Recognition of a Leptobrachium leishanense chemokine domain by a nanobody

The target, from a chemokine interleukin-8-like domain-containing protein of Leptobrachium leishanense: QVCEGINVGKISSCCTRVSANKIKETVVEFLIQKEDLPCVEAVIFITENGKIHCSRPNLPWVAHKMKEIM

The starting binder, a nanobody of 123 residues: QVQLQESGGGLVQAGGSLRLSCTASGRTSSLMTMGWFRQAPGKDREFVAAIRLIDGSTDNAGSVKGRFTISRDNAKNTVYLQMNSLKPEDTAVYYCAAAEGYVRNLAQFYAYWGQGTQVTVSS

Folding the sequences together gives this model.
């Protein structure tokens, strides 16, 4: 259920699982991933240091974070 | 599935202007960012400009800031790149790109790409 962010190289693949954990780093970009198995529905956050996090999309903190970036 | 179609490229003398257009078709409601990249012969593709479709915020590469303006017409699913004060170093194939997210200048975050339109600036 919970997973760590994926490596920079994993953006060329997809998120196959997501985490509910809040991201402590500053996030600057995001991508929306639709379900297309093995890729799962996710919000992909990119931190200012280039780290990529696969986040569960329907969480209040995720929605808030997207709005902050928007 | 999203398709992007560029238009407006061509030959222009230095100091001149061109306007590029990019129209998105298909499942366009999920797009949040559209932008332009360019690639000159023998060089890596470089970011030119991007616009967020919901709020209209933009980014421009430093090399084109003040000369190029990106804009949008959401009713037409179209973005424009107004290129003024063109220089020979602006010669390149210009690619339209789009993303389902709020992204900035890294090509790897743009999922959809057009076929490119040639811009040639003669001295």
């Amino acid at each position: 259920q919970v997973c760590e962010g994926i490596n920079v190289g994993k953006i060329s693949s997809c998120c196959t699982r997501v985490s509910a954990n809040k991201i402590k780093e500053t996030v600057v970009e995001f991508l929306i991933q639709k379900e297309d198995l093995p890729c799962v529905e996710a919000v992909i956050f990119i931190t200012e240091n280039g780290k990529i996090h696969c986040s569960r999309p329907n969480l209040p903190w995720v929605a808030h974070k997207m709005k902050e970036i928007m | 599935q999203v398709q992007l179609q560029e238009s407006g490229g061509g030959l222009v003398q230095a100091g001149g202007s061109l306007r590029l257009s990019c129209t998105a078709s298909g499942r366009t409601s999920s797009l949040m960012t559209m932008g332009w990249f360019r690639q000159a012969p023998g060089k890596d593709r470089e970011f030119v400009a991007a616009i967020r479709l919901i709020d209209g915020s933009t980014d421009n590469a430093g090399s084109v800031k003040g000369r190029f303006t990106i804009s949008r017409d959401n009713a037409k699913n179209t973005v424009y790149l107004q290129m003024n004060s063109l220089k020979p170093e602006d010669t390149a194939v210009y690619y339209c790109a789009a993303a389902e997210g709020y992204v900035r200048n890294l090509a790897q975050f743009y999922a959809y790409w057009g076929q490119g339109t040639q811009v040639t600036v003669s001295s």

The site centres on a target strand running from Val28 to Ile32, with each chain numbered sequentially rather than by an antibody scheme. The binder's CDR3 loop lies along it, forming backbone hydrogen bonds from Glu100, Tyr102 and Arg104 to target Ile32, Phe30 and Glu29, respectively. Binder side chains meet two hydrophobic patches on the target, one around Phe30, Ile69 and Met70, the other around Leu31 and Ile46.

Nothing here is measured: the structures and the effect of every replacement are computed. Each step is compared with the reference, the best design up to that point.

Step 1. The M32Y variant is predicted to be a worse binder than the reference. Binder Met32, in CDR1, rests against target Phe30, and with tyrosine there the nanobody cannot be placed reliably. A flexible methionine probably fits beside the target's ring more easily than a rigid, bulky phenol. Methionine stays.

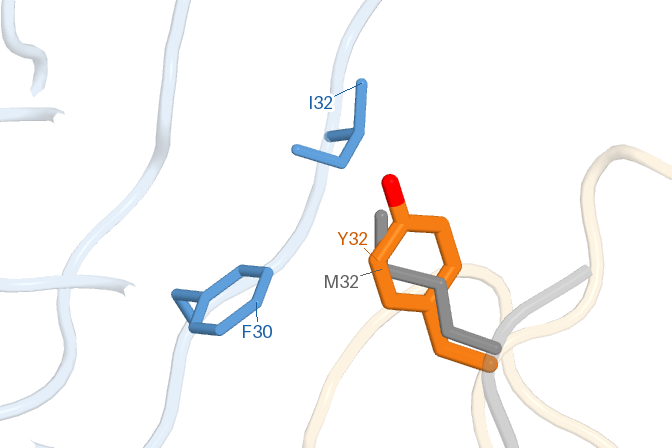
M32Y near target Phe30 and Ile32, with the old side chain gray, the new one orange and target residues blue. In every panel, a dashed line is a polar contact in that particular model; the description keeps to bonds found in a majority of the models.

Step 2. Following Y102I, the complex is predicted to be more stable. Like tyrosine, isoleucine pairs its backbone with target Phe30 and lies against target Phe30, Ile69 and Met70. The new contact is in CDR2, where binder Ile54 now meets target Met70. The smaller side chain may cover the same patch while letting that loop approach. This variant becomes the reference.

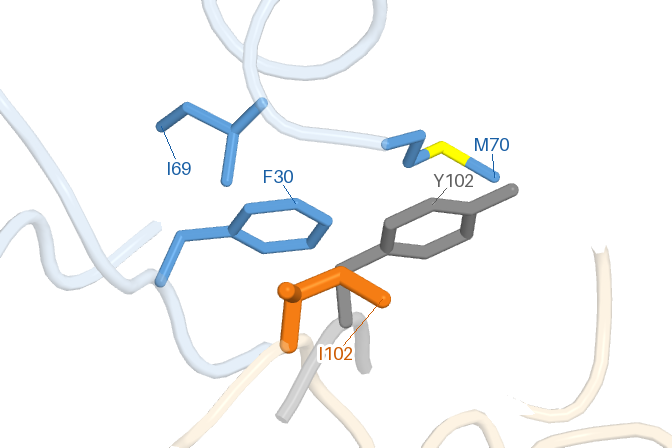
Y102I with target Phe30, Ile69 and Met70.

Step 3. Relative to the reference, D55M is expected to disfavor complex formation strongly. Binder Asp55, in CDR2, only grazes target Met70, yet the variant has no dependable binding arrangement. So faint a contact does not explain the loss, though the loop may need a short, polar residue here. The replacement is dropped.

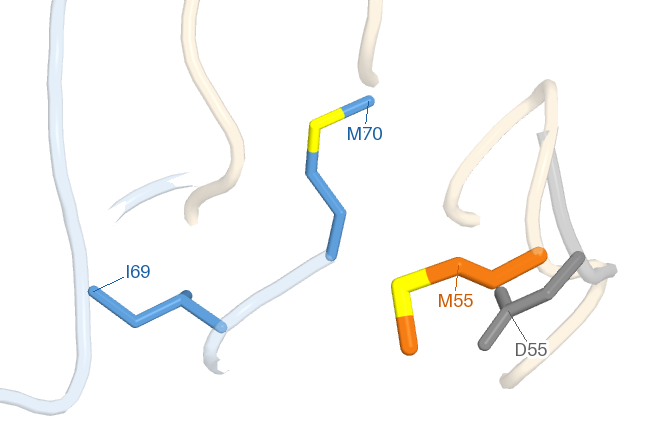
D55M laid onto the earlier design's pose, with target Ile69 and Met70.

Step 4. The V103A variant looks, in prediction, like a far worse binder than the reference. Binder Val103 covers target Leu31 from the middle of the paired CDR3 segment, and with alanine the position of the nanobody becomes uncertain. Trimming the side chain probably costs both hydrophobic cover and the preference of a β-branched residue for an extended backbone. The reference stands.

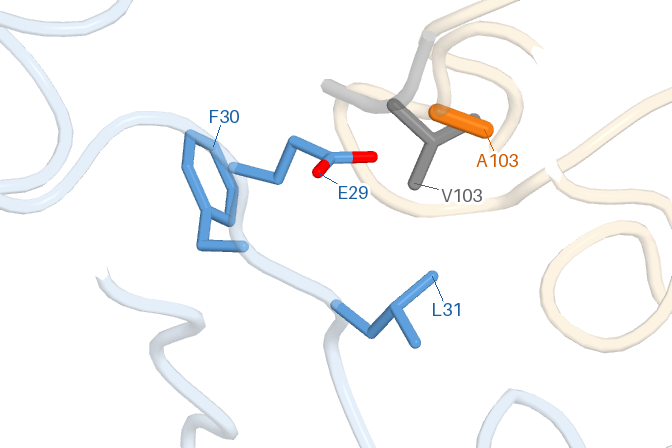
V103A laid onto the earlier design's pose, with target Glu29, Phe30 and Leu31.

Step 5. Following D55S and V103I together, the modelled complex is more stable. Binder Ile103 keeps the contact with target Leu31 using a larger β-branched side chain, while binder Ser55 gives up aspartate's faint touch on target Met70. Binder Arg52 gains a hydrogen bond to the backbone of target Ile69, binder Phe109 trades target Glu29 for Ile52, and binder Ile54 leaves target Met70. Neither replacement can be credited alone, and both enter the reference.

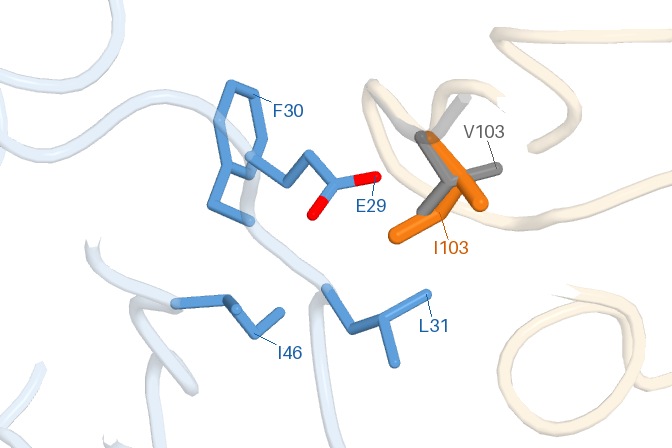
V103I with target Glu29, Phe30, Leu31 and Ile46.

Step 6. Relative to the reference, E100M is predicted to leave complex formation essentially unaffected. Binder residue 100 bonds backbone to backbone with target Ile32 whether it is glutamate or methionine. Since that bond uses no side-chain atoms, the charge appears dispensable. Glutamate is retained.

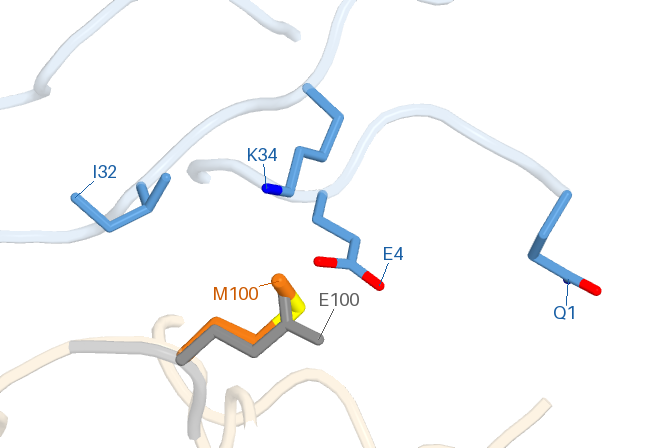
E100M with target Gln1, Glu4, Ile32 and Lys34.

Step 7. The I103P variant is computed to be a much worse binder than the reference. Binder Ile103 sits against target Leu31, whereas the proline variant finds no convincing placement. Proline lacks an amide hydrogen and constrains the backbone, so it probably distorts the paired segment as well as covering the leucine poorly. Isoleucine stays.

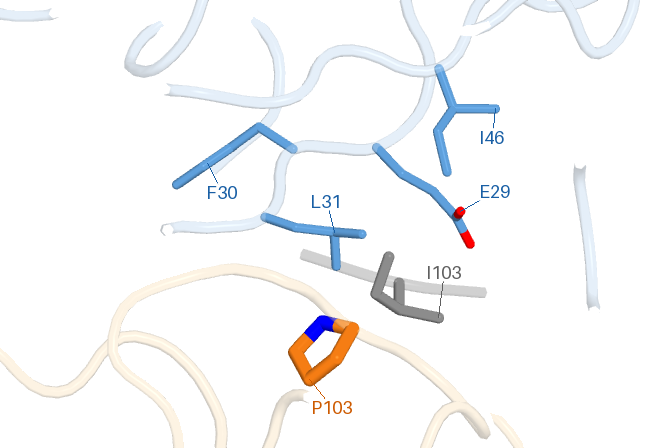
I103P with target Glu29, Phe30, Leu31 and Ile46.

Step 8. Following Y112M, the predicted complex is about equally stable. Neither tyrosine nor methionine makes a lasting target contact from this position at the end of the binder's CDR3, which is consistent with a side chain outside the working interface. The replacement is not carried forward.

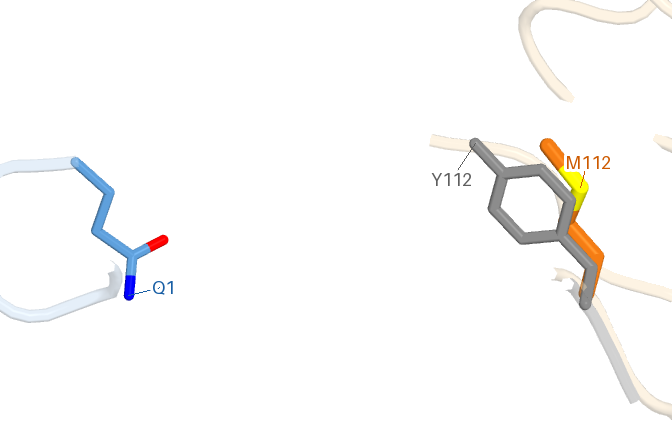
Y112M with target Gln1.

Step 9. Relative to the reference, R104Y strongly disfavors complex formation in the prediction. Binder Arg104 lies along target Val28 and Glu29. Tyrosine preserves the backbone hydrogen bond to Glu29 but loses this packing, and the bond from binder Arg52 to target Ile69 also disappears. A long, flexible, positive side chain presumably suits the surface beside a glutamate better than a stiff neutral ring. Arginine is kept.

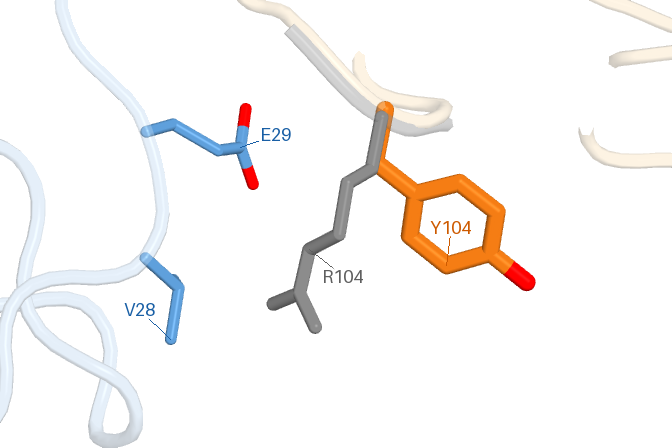
R104Y with target Val28 and Glu29.

Step 10. The I54T variant is predicted to be a better binder than the reference. Binder Ile54 has no persistent target contact at this stage, but threonine settles against target Met70, and neighbouring binder Ser55 gains a hydrogen bond to the backbone of that methionine. A smaller, more polar side chain may let CDR2 seat more closely. The variant becomes the reference.

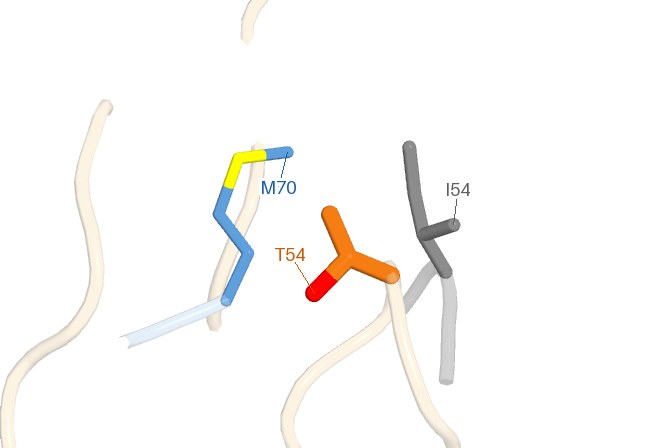
I54T with target Met70.

Step 11. Following N105H, the complex is expected to be about as stable as before. Asparagine and histidine alike only brush target Glu29 from this CDR3 position, which appears peripheral. Binder Ile103 picks up a contact with the same glutamate, without evident benefit. Asparagine remains.

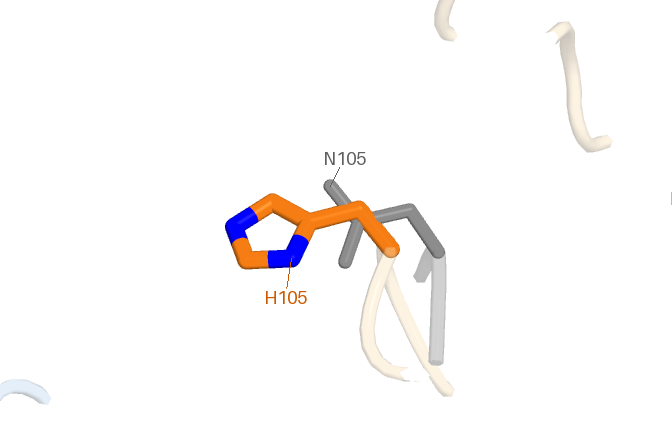
N105H, with no target residue close enough to be drawn.

Step 12. Relative to the reference, I102Y and N105D together are predicted to disfavor complex formation. Binder Tyr102 keeps the contacts with target Phe30, Ile69 and Met70, and binder Asp105, like asparagine, skims target Glu29. The losses are in CDR2, where binder Arg52 releases target Ile69, and binder Thr54 and Ser55 release target Met70. Either the larger ring or the added negative charge could contribute, and this step cannot separate them. Neither is kept.

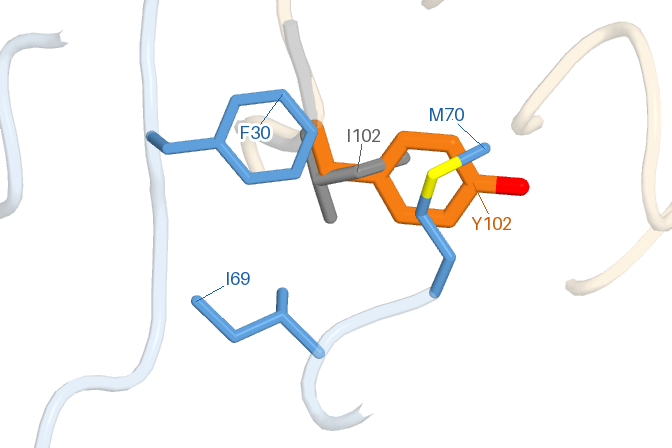
I102Y in the double variant, with target Phe30, Ile69 and Met70.

Step 13. The variant with I102Y alone is modelled as a worse binder than the reference. Tyrosine preserves the backbone bond and hydrophobic partners of binder position 102, but the nanobody shifts and the same CDR2 contacts vanish. Tyrosine is therefore enough to produce the loss without N105D. In agreement with step 2, its bulk seems to hold CDR2 away from the target. Isoleucine stays.

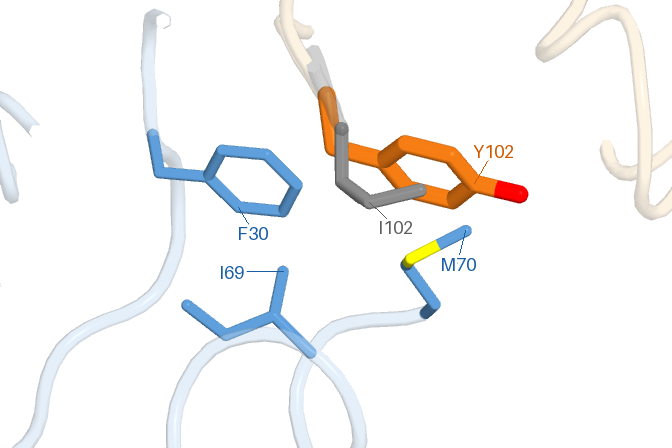
I102Y alone, with target Phe30, Ile69 and Met70.

Step 14. Following Y110S, the complex is predicted to be far less stable. Binder Tyr110 has no consistent contact with the target, yet serine leaves the binding arrangement unresolved. The interface contacts offer no explanation, although the ring may support the shape of CDR3 from within the nanobody. The reference is unchanged.

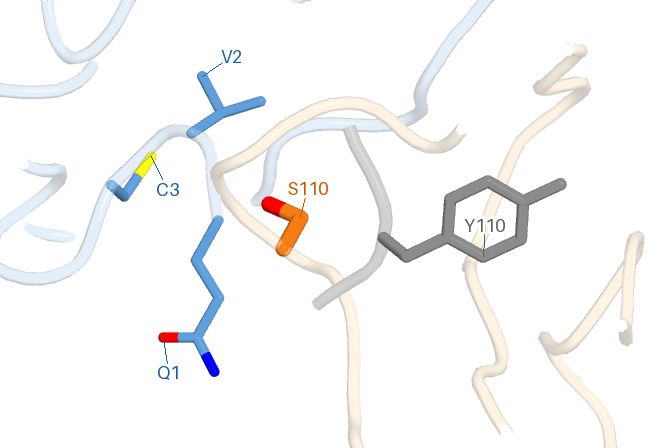
Y110S laid onto the earlier design's pose, with target Gln1, Val2 and Cys3.

Step 15. Relative to the reference, F109W leaves predicted complex formation about the same. Both phenylalanine and tryptophan cover target Leu31, Ile46 and Ile52. This aliphatic patch apparently has room for the larger ring but offers it no new partner. Phenylalanine is retained.

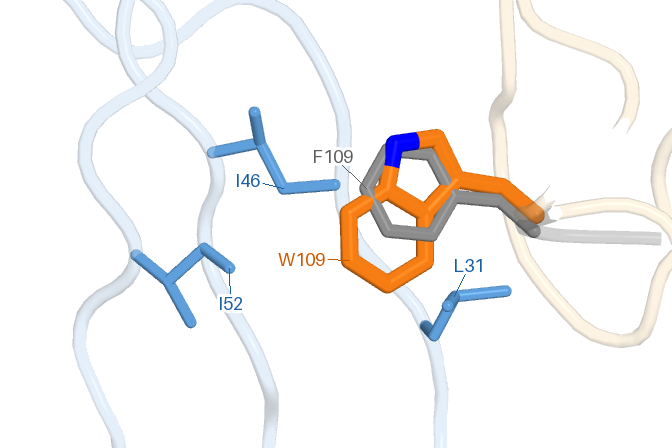
F109W with target Leu31, Ile46 and Ile52.

Step 16. The Y110N variant is expected to be a far worse binder than the reference. The nanobody moves, and asparagine, unlike tyrosine, makes glancing contacts with target Ser13, Leu31, Gln33 and Ile44, while binder Thr54 and Ser55 lose their hold on target Met70. A second large loss with a small polar residue strengthens the inference that binder Tyr110 has a structural role. Tyrosine stays.

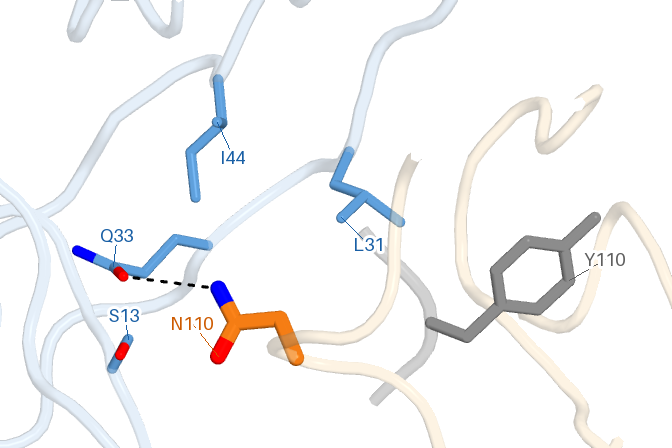
Y110N, with the old binder laid onto the new pose, beside target Ser13, Leu31, Gln33 and Ile44.

Step 17. Following E100D, the computed stability of the complex is about the same. The shorter acid keeps the backbone bond to target Ile32, and binder Ile103 adds a contact with target Glu29 to no clear effect. As with methionine, binder position 100 seems to act through its main chain. The replacement is not adopted.

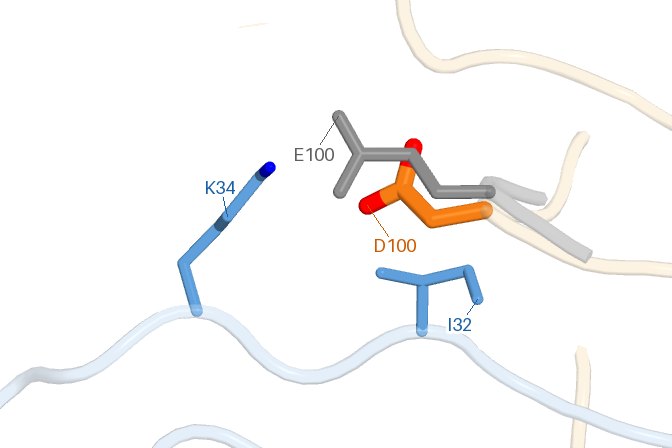
E100D with target Ile32 and Lys34.

The best design overall is the reference established in step 10, carrying I54T, D55S, Y102I and V103I. It is predicted to bind far better than the starting nanobody, and its interface is modelled with confidence.

Its sequence: QVQLQESGGGLVQAGGSLRLSCTASGRTSSLMTMGWFRQAPGKDREFVAAIRLTSGSTDNAGSVKGRFTISRDNAKNTVYLQMNSLKPEDTAVYYCAAAEGIIRNLAQFYAYWGQGTQVTVSS

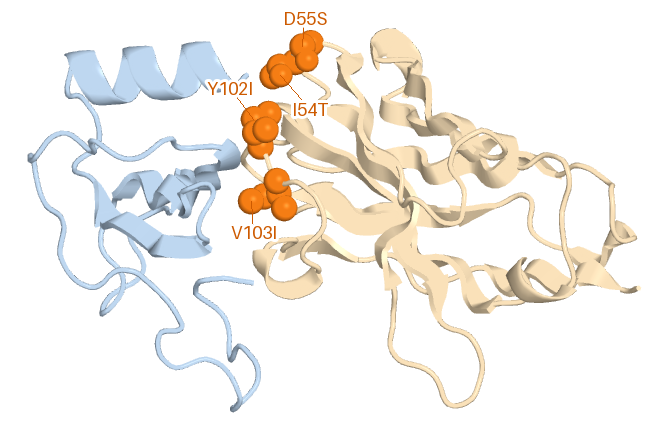
The whole final complex, with the target pale blue, the binder pale orange and the side chains that differ from the start as orange spheres.

For this target, the predictions favor an extended CDR3 that hydrogen-bonds along the strand at target Glu29, Phe30 and Ile32, with branched aliphatic side chains at its centre. Binder position 102 does better with isoleucine than tyrosine against target Phe30, Ile69 and Met70. Binder position 103 is suited by isoleucine or valine over target Leu31. Around this core, the favored binder has arginine at 104 along target Val28 and Glu29, methionine at 32 beside target Phe30, and phenylalanine or tryptophan at 109 over target Leu31, Ile46 and Ile52.

The predictions also favor a second foothold in CDR2, where binder Arg52 bonds to the backbone of target Ile69, and the binder's small, polar Thr54 and Ser55 engage target Met70. Binder positions 100, 105 and 112 tolerate the single replacements tried but gain nothing from them. The choices to avoid in the binder are tyrosine at 32, 102 or 104, methionine at 55, alanine or proline at 103, and a small polar residue in place of Tyr110, which appears to matter even without lasting contact with the target.